# Remodelling a minibinder against an anti-sigma factor antagonist

A methionine stood in the middle of the site, on a helix where two nearby glycines left the surface open to close approach. It belonged to the target, an anti-sigma factor antagonist from unclassified Acidobacteriota.

Target sequence: MIFLIWYNLNRTKGSSQSIVLLMKEKAMINLEKKENPEKKGVIISVDGKIDTNGTEALREKIRESLDDVDLRFVIIDLAKCDFITSVGLGMLVGAHKKANAIGKKLAFVNLHKNIESIFRITNLYTFFNVSSKAGQVWGE

Starting minibinder, 65 residues: MSELEKVLAELRKDKTEDGKLARSIAYRLARYEAKQEGLSDEETARRVRRYYYEWLRELREGFGQ

Here is the predicted structure of the unmutated complex.
Amino acid sequence: MIFLIWYNLNRTKGSSQSIVLLMKEKAMINLEKKENPEKKGVIISVDGKIDTNGTEALREKIRESLDDVDLRFVIIDLAKCDFITSVGLGMLVGAHKKANAIGKKLAFVNLHKNIESIFRITNLYTFFNVSSKAGQVWGE
Amino acid sequence: MSELEKVLAELRKDKTEDGKLARSIAYRLARYEAKQEGLSDEETARRVRRYYYEWLRELREGFGQ
Repeated sequence: MIFLIWYNLNRTKGSSQSIVLLMKEKAMINLEKKENPEKKGVIISVDGKIDTNGTEALREKIRESLDDVDLRFVIIDLAKCDFITSVGLGMLVGAHKKANAIGKKLAFVNLHKNIESIFRITNLYTFFNVSSKAGQVWGE
Repeated sequence: MSELEKVLAELRKDKTEDGKLARSIAYRLARYEAKQEGLSDEETARRVRRYYYEWLRELREGFGQ
């Protein structure tokens, strides 16, 4: 519905750019979950940008993991993530607080230089659980 | 009193831990961006206020706390 309405509003100029932009927003992030049941942990690897759509996709993966009674450690791997919006950063703070409230550990590993800078200027680097790699989080 | 100082005074009225956290981070992020983008006092103040309320909503409602 909205896609078709938006397309029709723009077709008088033959604007295929609007369709491409919409498709690019949906493809700006790839999330991969890899579980380690022996450590009661999961690694969510973020490839792309934590922008408007990326925030909601990542929120759902984190929520799934926090709701999983068999998981104690939720690890966000940011090696391939170089961008985060203010709303995305706020979502991660909310996730951190929720994890603590339910006795789980949310942690961040492999911070890209750009993300580390944002964490440091906002004083979130010491607020979050930041480690070099997943094994350090769950005790390998 | 600058527009930024007026906003910060308004936001300091919320004494909850969520309010303190949202204010601190909103200020730091907006000031960083103001320096990078050359924002005016008024533009910076508006961004602090916007970030603060976005963050407060995320902290209180984002994960169903």

All structures and binding outcomes here were computed predictions, not measurements.

At the start, the binder's second helix lay along the target's Ile118 to Phe127 stretch. Its third helix crossed the target's Ser86, Gly90, Met91 and Gly94. Each trial mutated the best design so far, called the incumbent.

## Trial 1: Glu61 to Arg and Gly62 to Trp

With Glu61 to Arg and Gly62 to Trp, the binder was predicted to bind more readily. On its third helix, Gly62 had offered only a backbone hydrogen bond to target Arg63. Trp62 spread across the target's Arg59, Ile62, Arg63, Met91, Gly94, Ala95 and Lys98 and hydrogen-bonded to the Met91 backbone, while binder Phe63 shifted toward target Lys97 and Ala101.

Arg61 replaced an unengaged glutamate and formed a salt bridge with target Glu56, though close to the like-charged target Arg59. Burying the large ring plausibly helped, but the mutations were not separated here. Both were kept.

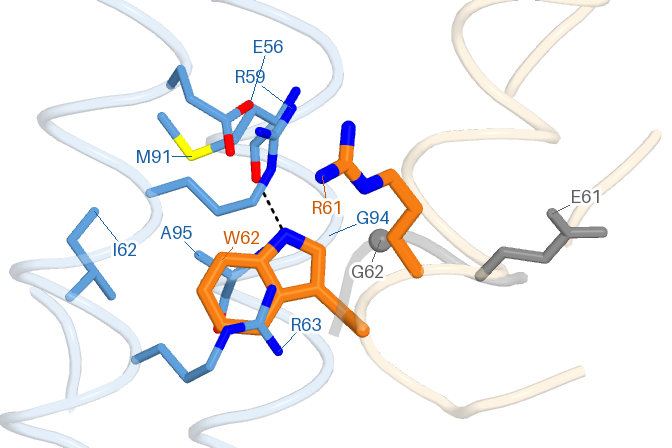
Gly62 to Trp and Glu61 to Arg, with old side chains gray, new ones orange, and target residues including Glu56, Arg59 and Met91 blue. Throughout, dashed lines are the polar contacts of just the one model drawn; some don't hold up in repeat predictions, and the text doesn't count them.

## Trial 2: Ala22 to Leu and Ile25 to Val

The Ala22 to Leu, Ile25 to Val mutant was expected to bind more avidly than the incumbent. On the binder's second helix, Leu22 grazed target Val93, where alanine had made no lasting contact, and Val25 retained isoleucine's packing against target Thr122 and Leu124. These small differences did not clearly explain the gain. Both mutations carried forward.

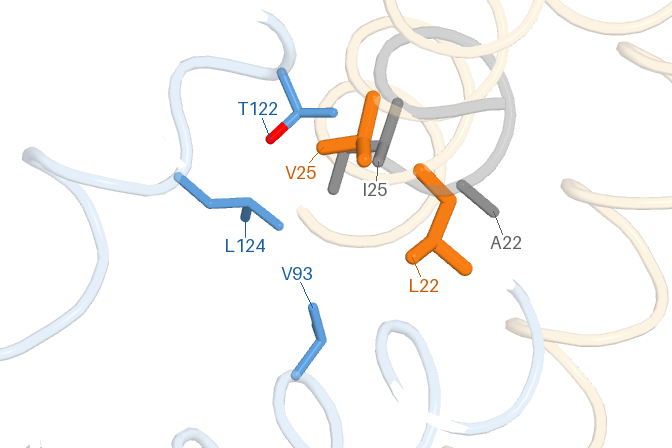
Ile25 to Val and Ala22 to Leu beside target Val93, Thr122 and Leu124.

## Trial 3: Glu54 to Phe

Carrying Glu54 to Phe, the binder was essentially unchanged in predicted binding. The third-helix glutamate had only brushed target Ser86 and Val87, and phenylalanine found no stable partner. The incumbent stayed.

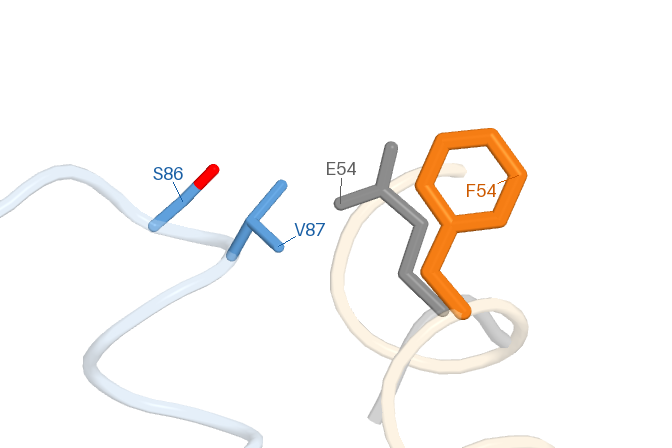
Glu54 to Phe near target Ser86 and Val87.

## Trial 4: Arg28 to Lys

Arg28 to Lys was flagged as possibly neutral for modelled affinity. On the second helix, lysine preserved the packing against target Ile121, Thr122 and Asn123 but lost arginine's hydrogen bond to the Ile121 backbone, suggesting that bond mattered little. Arginine was retained.

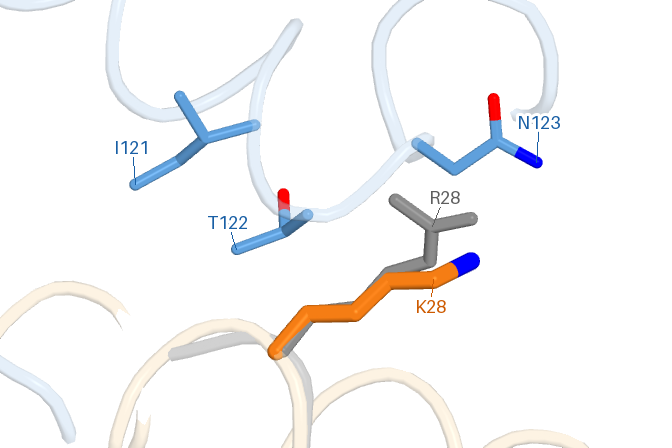
Arg28 to Lys beside target Ile121, Thr122 and Asn123.

## Trial 5: Asp18 to Gly and Leu22 to Trp

With Asp18 to Gly and Leu22 to Trp, the binder was predicted to bind less readily. Trp22 settled against target Gly90 and Val93, making more contact than leucine had, but Gly18 gave up the salt bridge to target Lys97. The lost charge pair, or glycine's tendency to loosen helices, may have outweighed the packing. Neither mutation was kept.

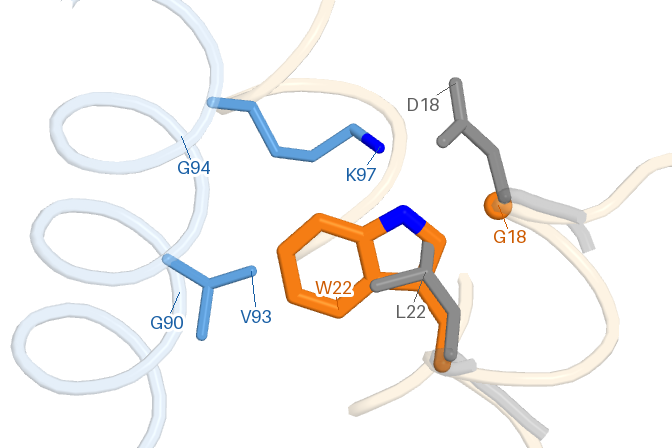
Leu22 to Trp and Asp18 to Gly with target Gly90, Val93, Gly94 and Lys97.

## Trial 6: Asp18 to Tyr and Glu54 to Tyr

The Asp18 to Tyr, Glu54 to Tyr mutant was expected to bind less avidly than the incumbent. Tyr18 traded the salt bridge for packing against target Val93 and Lys97, while Tyr54 firmed up a faint contact with target Val87. This again hinted that Lys97 preferred a polar partner, though the second mutation clouded the inference. Both were dropped.

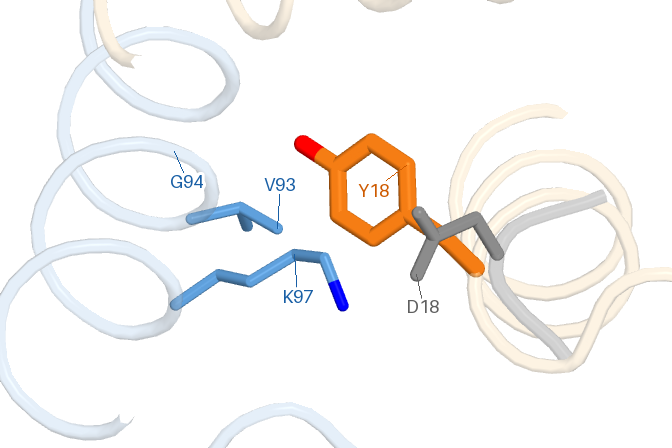
Asp18 to Tyr beside target Val93, Gly94 and Lys97.

## Trial 7: Tyr51 to Gln and Trp62 to Gln

Carrying Tyr51 to Gln and Trp62 to Gln, the binder was severely impaired in predicted binding. Gln51 scarcely reached target Ser86, where tyrosine had rested. Gln62 hydrogen-bonded to the backbone of target Met91 and Ala95, but of tryptophan's broad footprint it packed only against Gly94. Polar bonds apparently could not replace the aromatic surface lost across the two positions. The incumbent stood.

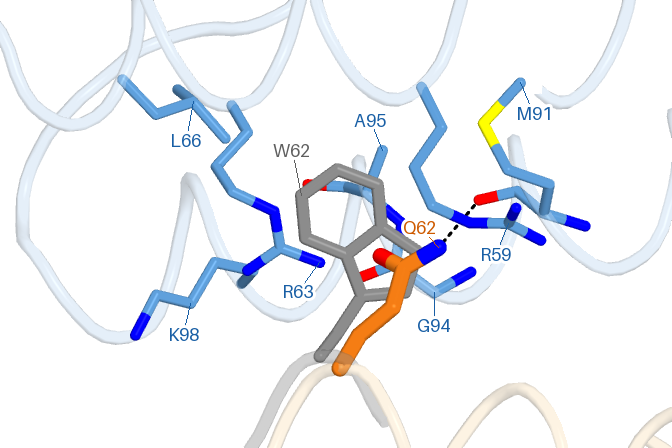
Trp62 to Gln among target residues including Arg59, Met91, Gly94 and Ala95.

## Trial 8: Trp55 to Gln

Trp55 to Gln was flagged for a possible gain in modelled affinity and became the new incumbent. The third-helix tryptophan had lain against target Ser86 and Gly90, hydrogen-bonding to the serine's backbone. Glutamine bonded to the serine's side chain and stayed against Gly90, while binder Glu54 and Glu58 gained packing with target Val87. A slimmer residue may have let the helix seat more comfortably.

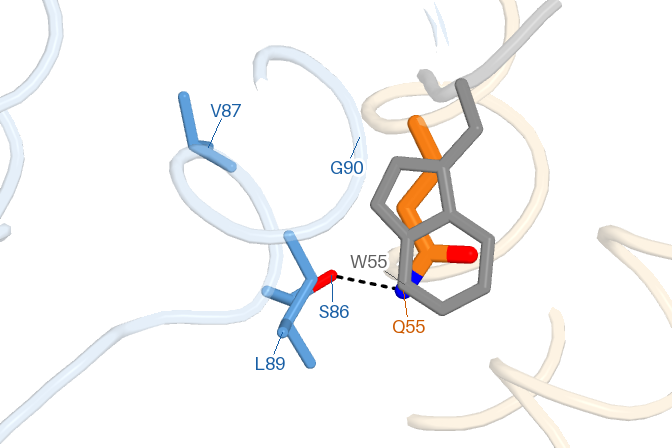
Trp55 to Gln with target Ser86, Val87, Leu89 and Gly90.

## Trial 9: Asp18 to Asn and Arg28 to Phe

With Asp18 to Asn and Arg28 to Phe, the binder was predicted to bind much as before. Asn18 held target Lys97 by a hydrogen bond instead of a salt bridge, so a neutral polar partner may have sufficed. Phe28 kept contact with target Ile121 but lost Thr122 and Asn123. Neither was adopted.

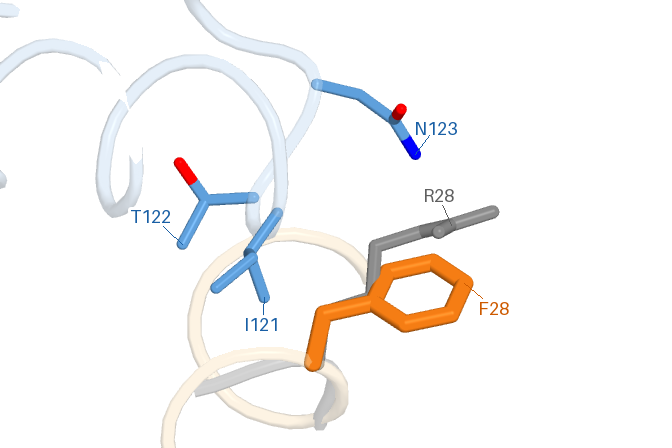
Arg28 to Phe beside target Ile121, Thr122 and Asn123.

## Trial 10: Tyr51 to Trp and Phe63 to Gln

The Tyr51 to Trp, Phe63 to Gln mutant was expected to bind less avidly than the incumbent. Trp51 added a hydrogen bond to the backbone of target Ser86 and reached Gly90. However, Gln63 abandoned phenylalanine's packing against target Lys97 and Lys98, and binder Glu54 lost hold of target Ser86 and Val87. Either loss could have contributed, and the pair was discarded.

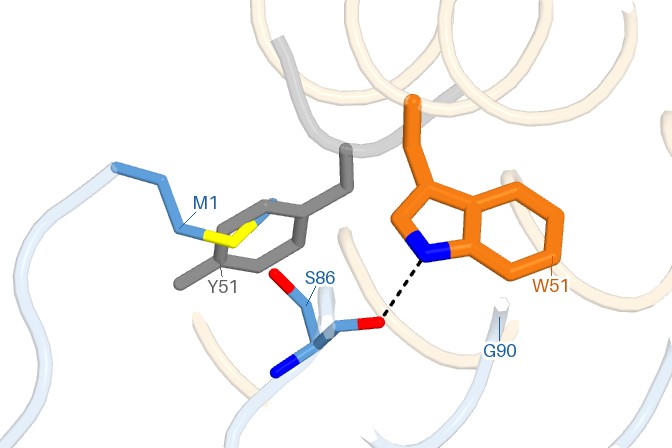
Tyr51 to Trp with target Met1, Ser86 and Gly90.

## Trial 11: Leu29 to Ile and Glu58 to Ala

Carrying Leu29 to Ile and Glu58 to Ala, the binder roughly matched the incumbent in computed binding. Its residue 29 switched from target Ser86 to Thr122. Ala58 stayed against target Gly90 and Met91 and replaced the salt bridge to target Arg59 with a backbone hydrogen bond. Relief from repulsion by target Glu56 may have offset that loss. Neither carried forward.

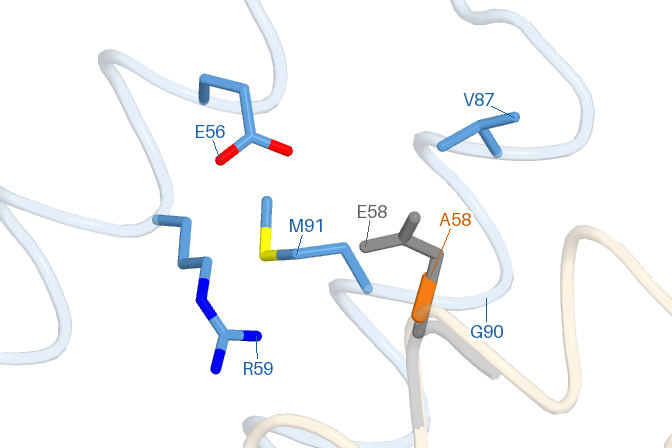
Glu58 to Ala among target Glu56, Arg59, Val87, Gly90 and Met91.

## Trial 12: Val25 to Ala and Trp62 to Phe

Val25 to Ala with Trp62 to Phe was flagged as possibly making no difference to predicted affinity. Ala25 kept target Leu124 but released Thr122, which binder Leu29 picked up. Phe62 covered most of tryptophan's footprint without the hydrogen bond to target Met91, suggesting that aromatic packing mattered more than that bond. The incumbent remained.

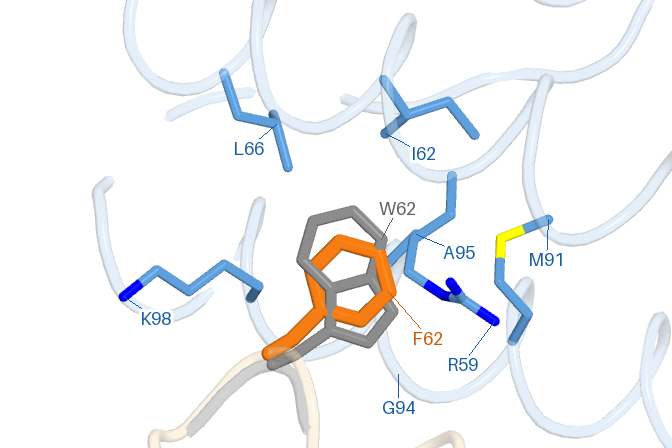
Trp62 to Phe among target residues including Ile62, Met91, Gly94 and Lys98.

## Trial 13: Phe63 to Ile

With Phe63 to Ile, the binder was predicted to bind about as readily as before. Near the end of the third helix, isoleucine lost target Lys98 but still leaned on Lys97. A smaller hydrophobic group seemed adequate there, although phenylalanine was retained.

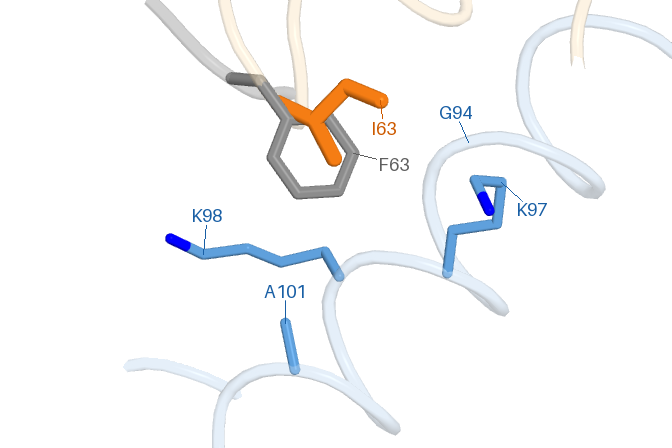
Phe63 to Ile with target Gly94, Lys97, Lys98 and Ala101.

## Trial 14: Gln55 to Ala and Arg61 to Glu

The Gln55 to Ala, Arg61 to Glu mutant was expected to bind much as the incumbent did. Ala55 lost the hydrogen bond to target Ser86, and Glu61 lost the salt bridge to target Glu56, so neither bond appeared essential. This fitted the idea that removing bulk had driven the earlier gain at binder position 55. Neither mutation was kept.

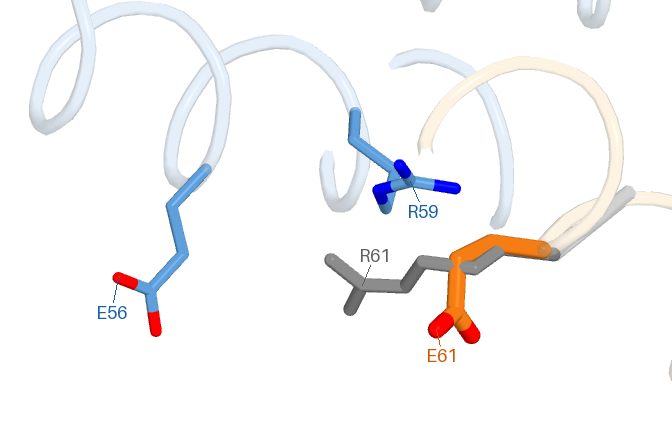
Arg61 to Glu near target Glu56 and Arg59.

## Trial 15: Arg61 to Gln and Phe63 to Leu

Carrying Arg61 to Gln and Phe63 to Leu, the binder showed little change in predicted binding. Gln61 gave up the salt bridge and only skimmed target Arg59 and Arg63. Leu63 touched target Lys97 and Lys98 more lightly than phenylalanine had. Both positions seemed to tolerate looser contact, and the incumbent stayed.

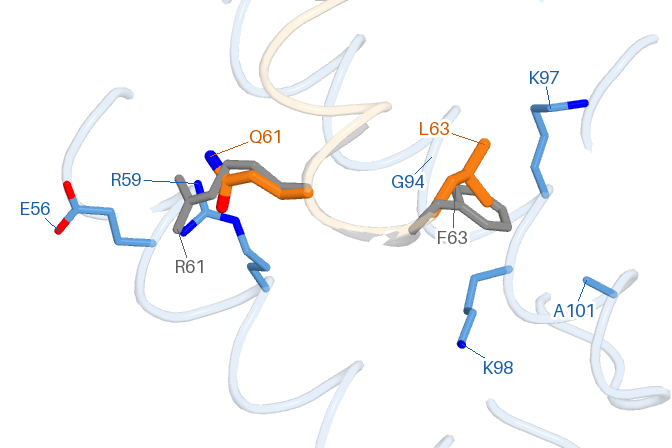
Arg61 to Gln and Phe63 to Leu with target residues including Glu56, Arg59, Lys97 and Lys98.

## Trial 16: Leu22 to Ile

Leu22 to Ile was flagged as possibly leaving computed affinity unchanged. Either isomer merely grazed target Val93. Binder Leu29 and Leu59 gained some packing, without evident benefit, and the mutation was set aside.

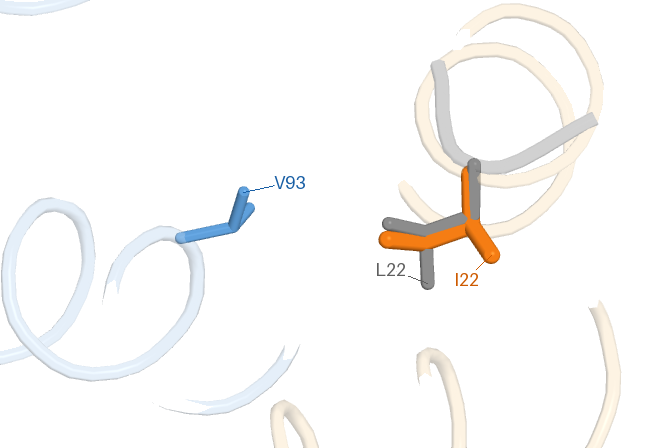
Leu22 to Ile beside target Val93.

## The final design and what the target wanted

The best design was the incumbent from trial 8, combining Ala22 to Leu, Ile25 to Val, Trp55 to Gln, Glu61 to Arg and Gly62 to Trp. It was predicted to bind far better than the start, with a confidently modelled interface.

Final sequence: MSELEKVLAELRKDKTEDGKLLRSVAYRLARYEAKQEGLSDEETARRVRRYYYEQLRELRRWFGQ

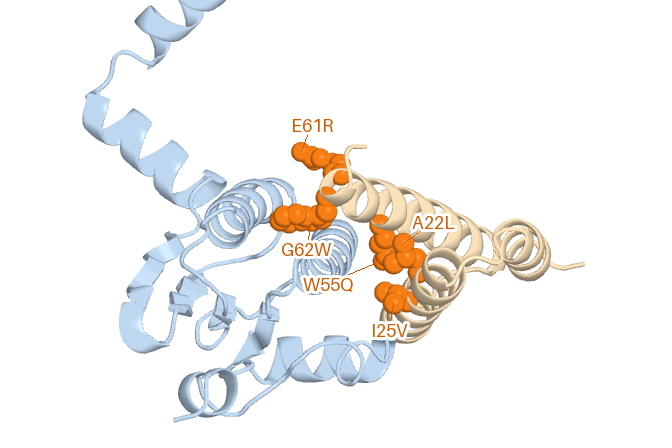
The final complex, with the target pale blue, the binder pale orange and side chains that differ from the start as orange spheres.

The predictions favored an aromatic ring, tryptophan or phenylalanine, at binder position 62, lying over the target's Met91, Gly94 and Ala95. At position 55, facing target Ser86 and Gly90, they favored something smaller than tryptophan. Around target Lys97, they appeared to prefer a hydrogen-bond acceptor at binder position 18 and a hydrophobic side chain at 63. The second helix covered the target's Ile121 to Phe127 patch and tolerated several substitutions, while the salt bridges from binder positions 58 and 61 looked dispensable.

The changes to avoid, on the evidence of paired mutations, were glycine or tyrosine at binder position 18 and glutamine in place of the rings at 51, 62 or 63. Added bulk at 54 brought no predicted benefit, nor did the designs with tryptophan at 22 or 51.